# Exploring mutations in a minibinder against a CENP-V/GFA protein

The target was a CENP-V/GFA domain-containing protein from Pseudomonadota.

Target sequence: MLTGGCLCGKVRYRISAAPVGSTVCHCVDCRRASGAPFVGWISVPWSAFRLVAGATKARASSPGVERAFCADCGTPLTYRHAAFADEIDVATGTLDRPDDAPPDSHTWTSQKLAWVQLADGLPQYPHALPEP

Starting binder sequence: QLEEMTASERLVEEYYRQQLKYQFKHRPSEEEQQQLEQQQQQRRQQLSAEEQVERLLRFLERMPETRYNRRMAEELRAALASGDDEERRRRHHQ

This is the structural model for those sequences.
């Protein structure tokens, strides 16, 4: 069971399944949507994700994409694409215990800010997951 | 289609599904999206299912160990071991 929420405490969520994926995304869209230099995401089944308190607002940032945030404090919380609607991505930094969901990779490092130095030994992918 | 894939083939398709999903976080142009979809079609046309499984397993074994790539490699190895004789018998009868 993973739990988390927004900065102001009004939005709370629960996740009843282990993540099916975990990455740190360095792409421009994730950076601008959050105002952060990169964003950690866990991917979980949609059926395992539940808001238990508060309300979010969602913005359609591109075709098929919704990025949701706390209606009161604006904390970015989730990303969901209609083509992968059986999953939802949750910002790792909004988990109560984010160290329980470490990343397995960095994606879009071709767009990584030059002053961010990565020393965690994780695979660094210039784009999405590479061709094997 | 859904029930025709072996366990190892499903794991390969899961990898490429994640590849595509992470591409969409970037907001690809229509051209970039078409190119990625064409690459995935070409992979399926040019490589046998067995070749795709072997390539993914070798790739994961070369990468730094993470919880994800260790788990995926272990699942691929287990799926190959458990389904290998069944898949051979099925293909032999075709």
């Amino acid at each position: 069971m993973l739990t988390g929420g927004c900065l102001c405490g009004k939005v709370r969520y629960r996740i009843s399944a282990a993540p099916v994926g975990s990455t740190v995304c360095h792409c421009v869209d994730c950076r601008r949507a959050s105002g952060a230099p990169f964003v950690g995401w866990i991917s979980v089944p949609w059926s395992a994700f539940r808001l238990v308190a508060g309300a979010t607002k969602a913005r359609a940032s591109s075709p098929g994409v919704e990025r949701a945030f706390c209606a009161d404090c604006g904390t970015p919380l989730t990303y969901r694409h209609a083509a992968f609607a059986d999953e939802i991505d949750v910002a790792t930094g909004t988990l109560d215990r984010p160290d329980d969901a470490p990343p397995d990779s960095h994606t879009w490092t071709s767009q990584k800010l030059a002053w961010v130095q990565l020393a965690d030994g994780l695979p660094q992918y210039p784009h999405a997951l590479p061709e094997p | 289609q859904l029930e025709e894939m072996t366990a190892s083939e499903r794991l390969v398709e899961e990898y490429y599904r994640q590849q595509l999903k992470y591409q969409f976080k970037h907001r690809p142009s229509e051209e970039e999206q078409q190119q990625l979809e064409q690459q995935q079609q070409q992979r399926r046309q040019q490589l046998s299912a067995e070749e795709q499984v072997e390539r993914l397993l070798r790739f994961l074994e070369r990468m730094p160990e993470t919880r994800y790539n260790r788990r995926m490699a272990e699942e691929l190895r287990a799926a190959l071991a458990s389904g290998d004789d069944e898949e051979r018998r099925r293909r032999h009868h075709q």

All structures and effects on binding came from computational predictions, not measurements.

## Step 1: H26F and F59Y

The binder mutations H26F and F59Y reduced predicted binding. In a loop, H26 had touched target W108 and hydrogen-bonded to Q111; phenylalanine also reached target C27 and D29 but could not form that bond. In helix 3, Y59 lost the contact with target P132. Either loss may have mattered, and the starting design remained the parent sequence.

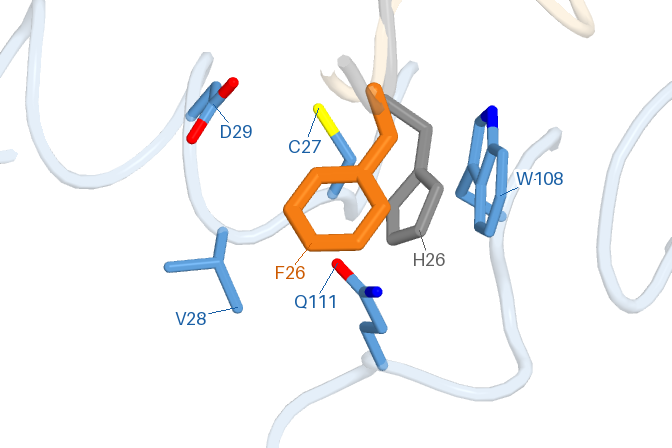
H26F near target C27, D29, W108 and Q111, with the old side chain gray, the new one orange and target residues blue. Each close-up shows one of several predicted models, with close polar atoms joined by dashes; some don't hold up in repeat predictions, and the text doesn't count them.

## Step 2: R17W and Q23Y

R17W with Q23Y gave a large predicted loss. In helix 1, R17 had rested against target F84 and formed salt bridges with D86 and E87, while Q23 had touched target W108. Removing the positive charge was a plausible cause, but the rejected variant could not be placed reliably on the target.

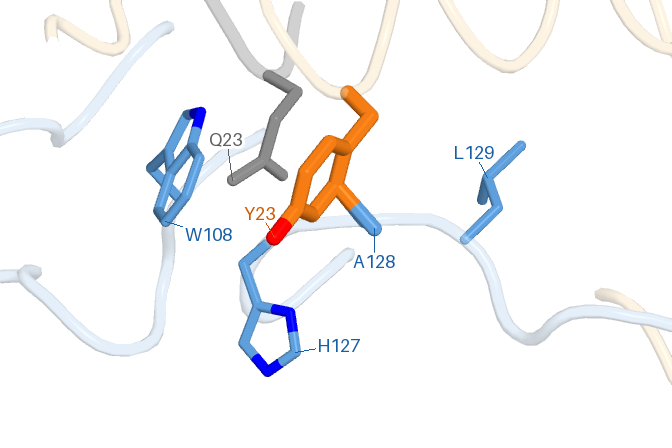
Q23Y with target W108, H127, A128 and L129.

## Step 3: K25V and L56F

With K25V and L56F, predicted binding was weaker. Binder K25 had stretched along target C25, C30, W41 and Y79 and paired with D89. Short, uncharged valine retained only Y79. Since F56 kept leucine's contact with target P132, losing the lysine seemed the likelier cause. Neither mutation was kept.

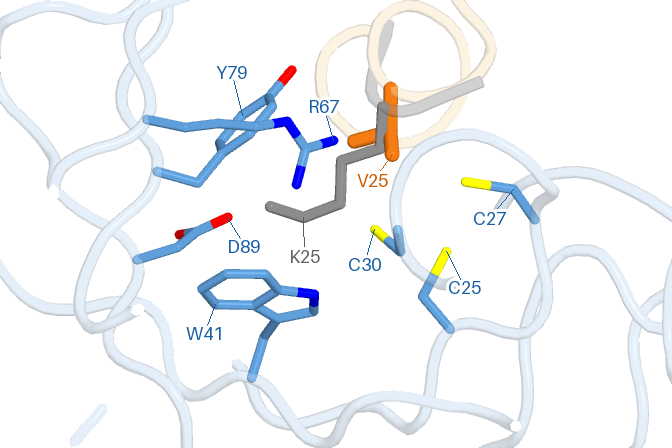
K25V among target C25, C30, W41, Y79 and D89.

## Step 4: Y15L, Y22V and F24L

The variant carrying Y15L, Y22V and F24L was expected to be a much weaker binder and was dropped. Binder Y15 had lain against target L129 and P132, Y22 against T23, A128 and L129, and F24 against H81 and F84. Smaller side chains may have left these surfaces uncovered, but no dependable complex emerged, and no single mutation could be blamed.

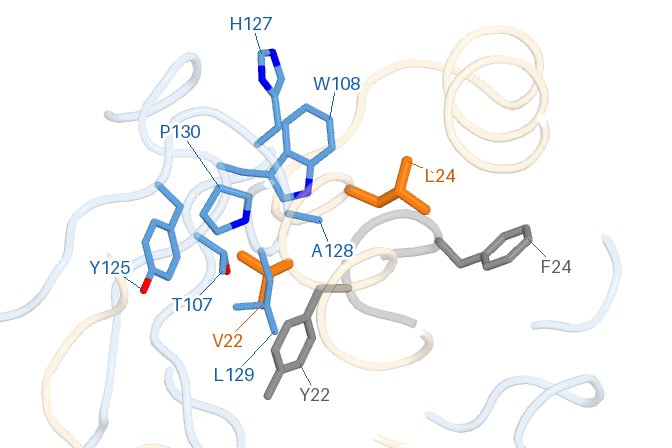
Y22V and F24L laid onto the parent's pose, with target T107, W108, A128 and L129.

## Step 5: R17F, Q19A and K25D

Predicted binding was greatly reduced by R17F, Q19A and K25D. The binding arrangement became uncertain, and the parent sequence stayed. Phenylalanine could not supply R17's salt bridges, nor alanine Q19's hydrogen bonds to the target backbone at L129 and P130. Aspartate would probably also have repelled target D89, which lysine had attracted.

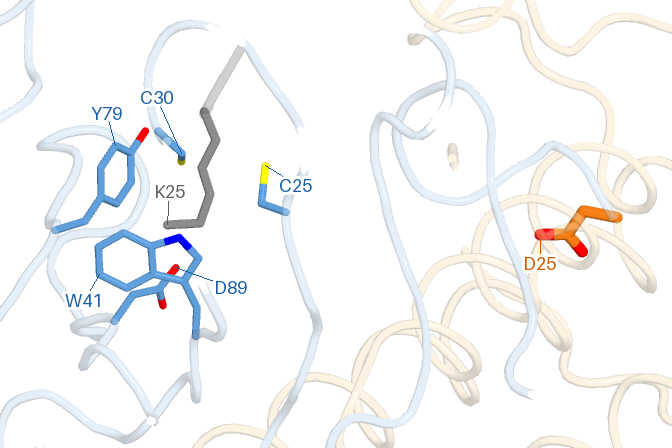
K25D laid onto the parent's pose, with target C25, C30, W41, Y79 and D89.

## Step 6: L20Y and R55E

Combining L20Y and R55E made predicted binding far weaker. Binder L20 had contacted target F84, and R55 had hydrogen-bonded to the backbone of target P132. Tyrosine may have crowded the first site, or glutamate may have been repelled by the target's acidic chain end. The discarded variant offered no trustworthy complex to settle this.

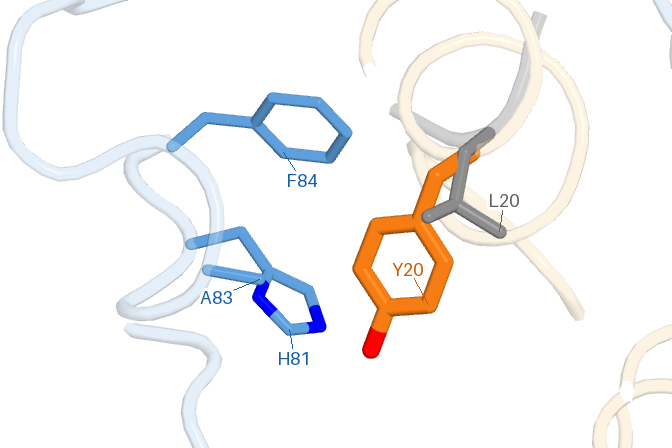
L20Y beside target H81, A83 and F84.

## Step 7: F24L and R27H

F24L together with R27H improved predicted binding. L24 preserved the contacts with target H81 and F84, suggesting that a ring was unnecessary there. Loop residue R27 had formed a salt bridge with target D29 and a hydrogen bond to the S61 backbone; histidine gave these up, stayed against S62 and added P63. These contacts did not clearly explain the gain. Both mutations entered the parent sequence.

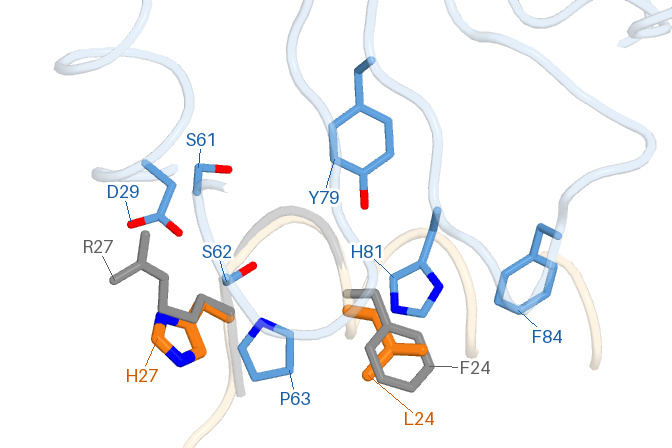
R27H and F24L with target D29, S62, P63, H81 and F84.

## Step 8: Q18I, K21R and Q23P

Q18I, K21R and Q23P produced a large predicted loss and were rejected. Binder Q18 had hydrogen-bonded to target E87, and K21 had bonded to S43 while pairing with E87 and D89. The new contacts could not be established. Isoleucine lacked a polar group, arginine may have fitted poorly, and proline may have distorted helix 1 beside target W108.

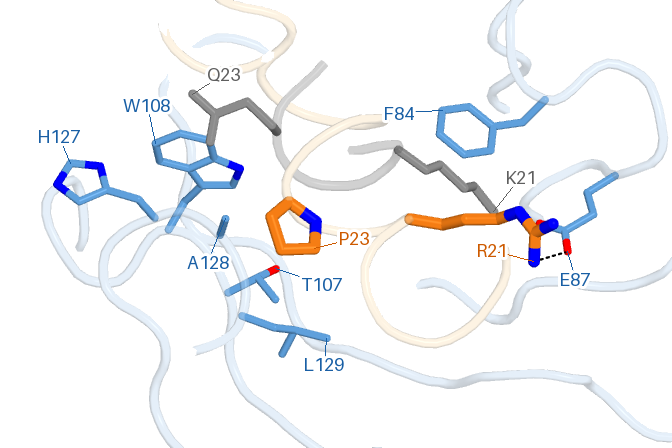
K21R and Q23P with target F84, E87, W108 and A128.

## Step 9: Q19Y, Y22H and L24I

After Q19Y, Y22H and L24I, predicted binding was much weaker. The variant had no convincing position on the target and was set aside. Possible causes included disturbing Q19's bonds to the target backbone, shrinking the ring against target T23, A128 and L129, and changing the branching beside target H81 and F84.

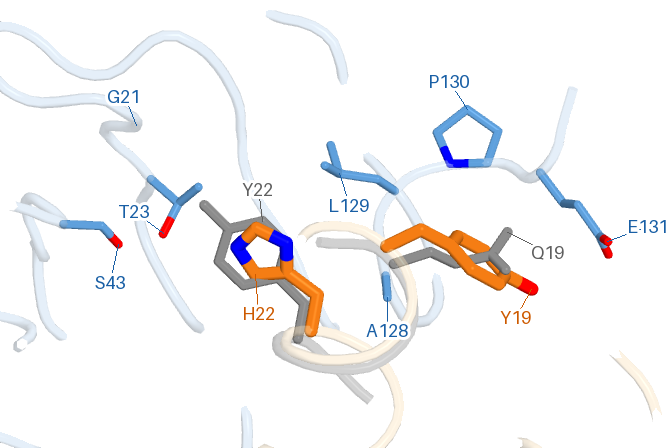
Y22H and Q19Y near target T23, A128, L129 and P130.

## Step 10: Y22A and R43K

Y22A and R43K sharply reduced predicted binding, so neither was retained. A22 kept the backbone hydrogen bond to target W108 and the contact with A128, but lost T23 and L129. In helix 2, K43 gained a salt bridge with target E131, which arginine had only grazed. The missing tyrosine ring was therefore the more probable cause.

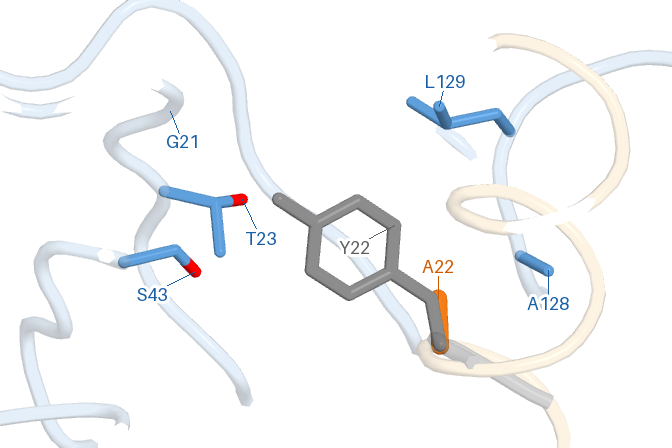
Y22A with target T23, A128 and L129.

## Step 11: Q18R and P28S

Q18R and P28S brought a predicted gain. Arginine replaced glutamine's hydrogen bond to target E87 with a salt bridge, lay along V20, G21 and L129, and hydrogen-bonded to S43 and the V20 backbone. Binder R17 lost its own bridge to E87. S28 only brushed target S62 and P63, where proline had made no lasting contact, so the long, charged R18 probably contributed more, though it was not tested alone. Both were carried forward.

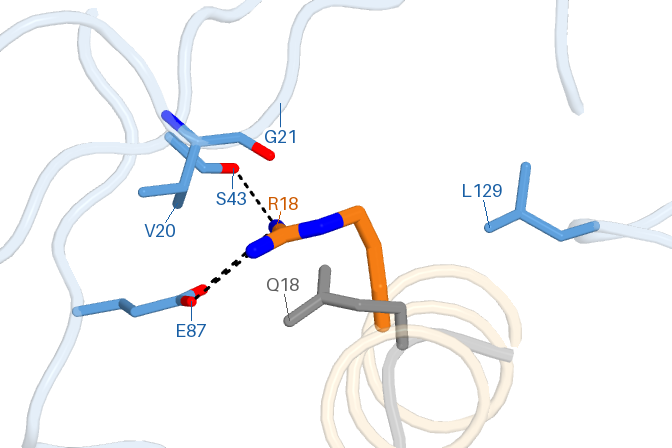
Q18R among target V20, G21, S43, E87 and L129.

## Step 12: E14Q and R55Q

With E14Q and R55Q, the design was expected to be a weaker binder. Position 14 lost a marginal contact with target V20, while Q55 still touched target P132. Elsewhere, binder Y16 and R18 lost hydrogen bonds to target E131 and S43, respectively. These losses, or less positive charge near the target's acidic end, may have been responsible. The parent sequence was retained.

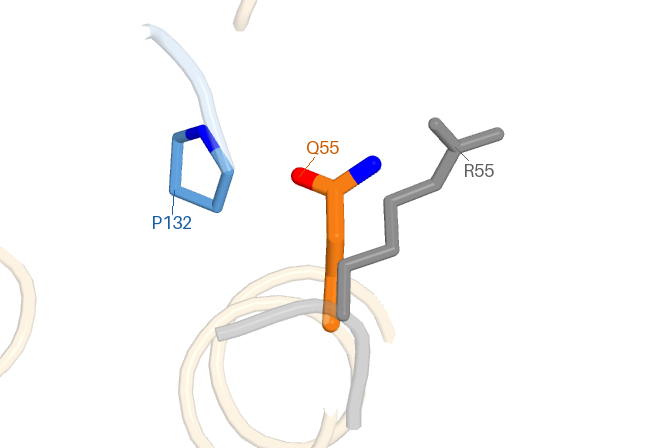
R55Q beside target P132.

## Step 13: Q19N and E30D

Q19N and E30D left predicted binding essentially unchanged and were not adopted. The shorter N19 still bonded to the backbone of target L129 but no longer to P130, and D30 touched target P63 as glutamate had. New contacts elsewhere, including binder M63 with target P130, may have compensated.

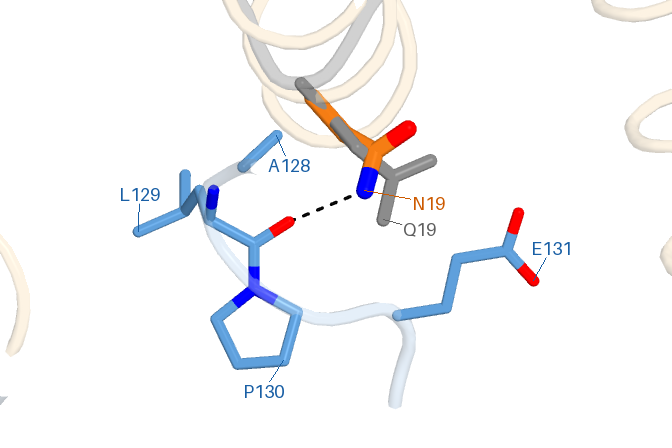
Q19N with target A128, L129, P130 and E131.

## Step 14: R43K and R55K

For R43K with R55K, predicted binding was about the same. K43 stayed against target E131 without the salt bridge, whereas K55 kept its contact with target P132 and added a hydrogen bond to that backbone. Preserving both charges may have made this an even trade, and the parent sequence stood.

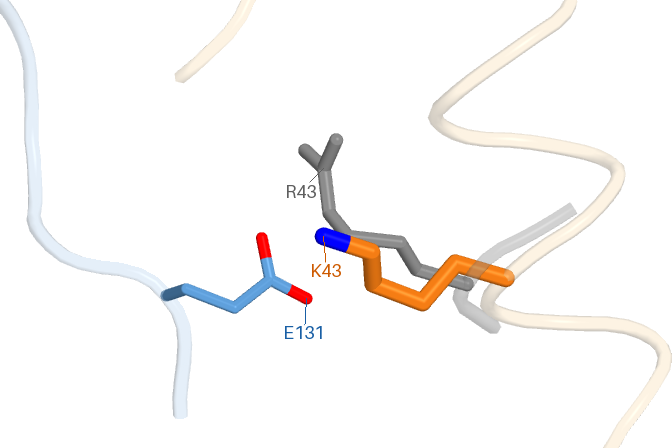
R43K beside target E131.

## Step 15: Q23A, H26P and M63Q

Q23A, H26P and M63Q made predicted binding stronger. Position 23 only skimmed the target before and after. P26 gave up the hydrogen bond to target Q111 but sat against C27 and W108, while binder H27 and S28 gained hydrogen bonds to target S62, perhaps because proline steadied the loop. Q63 traded nonpolar contacts with target P123 and Y125 for a hydrogen bond to Y125. All were kept, with their separate contributions unresolved.

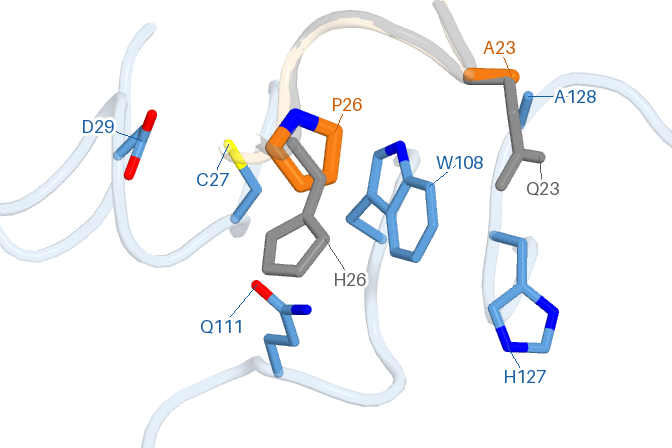
H26P and Q23A near target C27, W108, Q111 and A128.

## Step 16: P64I and N69S

P64I and N69S led to a predicted loss and were discarded. Loop residue P64 had rested on target P123, whereas isoleucine scarcely reached G121. Position 69 exchanged a faint contact with target P123 for one with D104. Proline's fit or rigidity may thus have mattered.

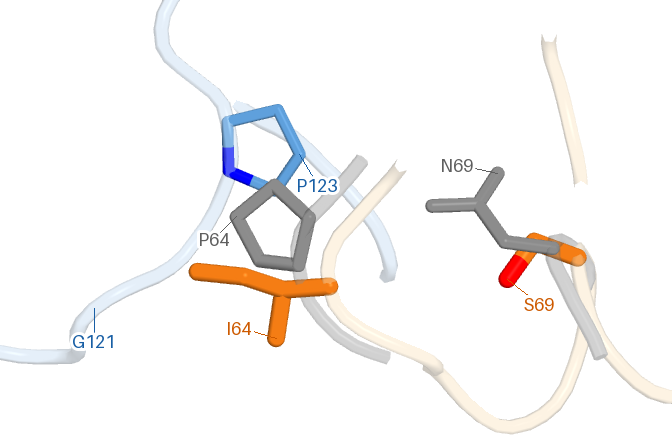
P64I and N69S with target G121 and P123.

## The resulting design

The best design combined Q18R, Q23A, F24L, H26P, R27H, P28S and M63Q. Its interface was predicted with confidence, and it was expected to be a much stronger binder than the starting design.

Final sequence: QLEEMTASERLVEEYYRRQLKYALKPHSSEEEQQQLEQQQQQRRQQLSAEEQVERLLRFLERQPETRYNRRMAEELRAALASGDDEERRRRHHQ

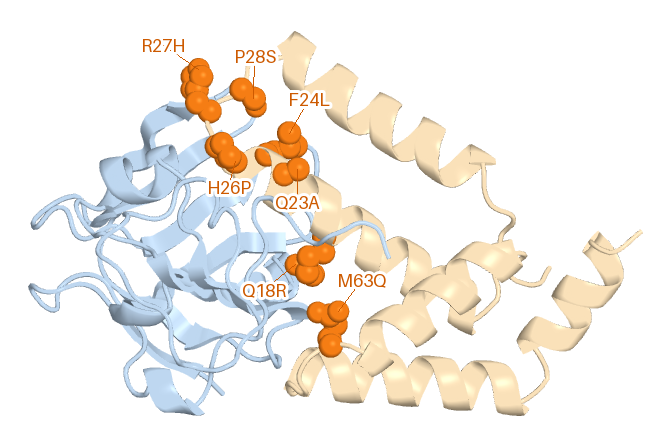
The final complex, with the target pale blue, the binder pale orange and side chains that differ from the start as orange spheres.

## What the predictions favored

Binder helix 1 carried much of the interface. The predictions favored long, positive side chains at 17, 18, 21 and 25, facing target D86, E87 and D89. They also favored tyrosines at 15 and 22 against the surface around target L129, an amide at 19 to bond with its backbone, and leucines at 20 and 24 beside target F84 and H81.

Beyond that helix, the best model used P26, H27 and S28 to span target C27, W108 and S62. It held positive residues at 43 and 55 near target E131 and P132, with F59 and Q63 against target Y125 and P64 on target P123.

The predictions argued against shrinking binder Y22, removing or reversing the positive charges at 17, 25 and 55, putting proline at 23, and replacing P64 with isoleucine. Because every step combined mutations, these preferences for individual positions remained inferences.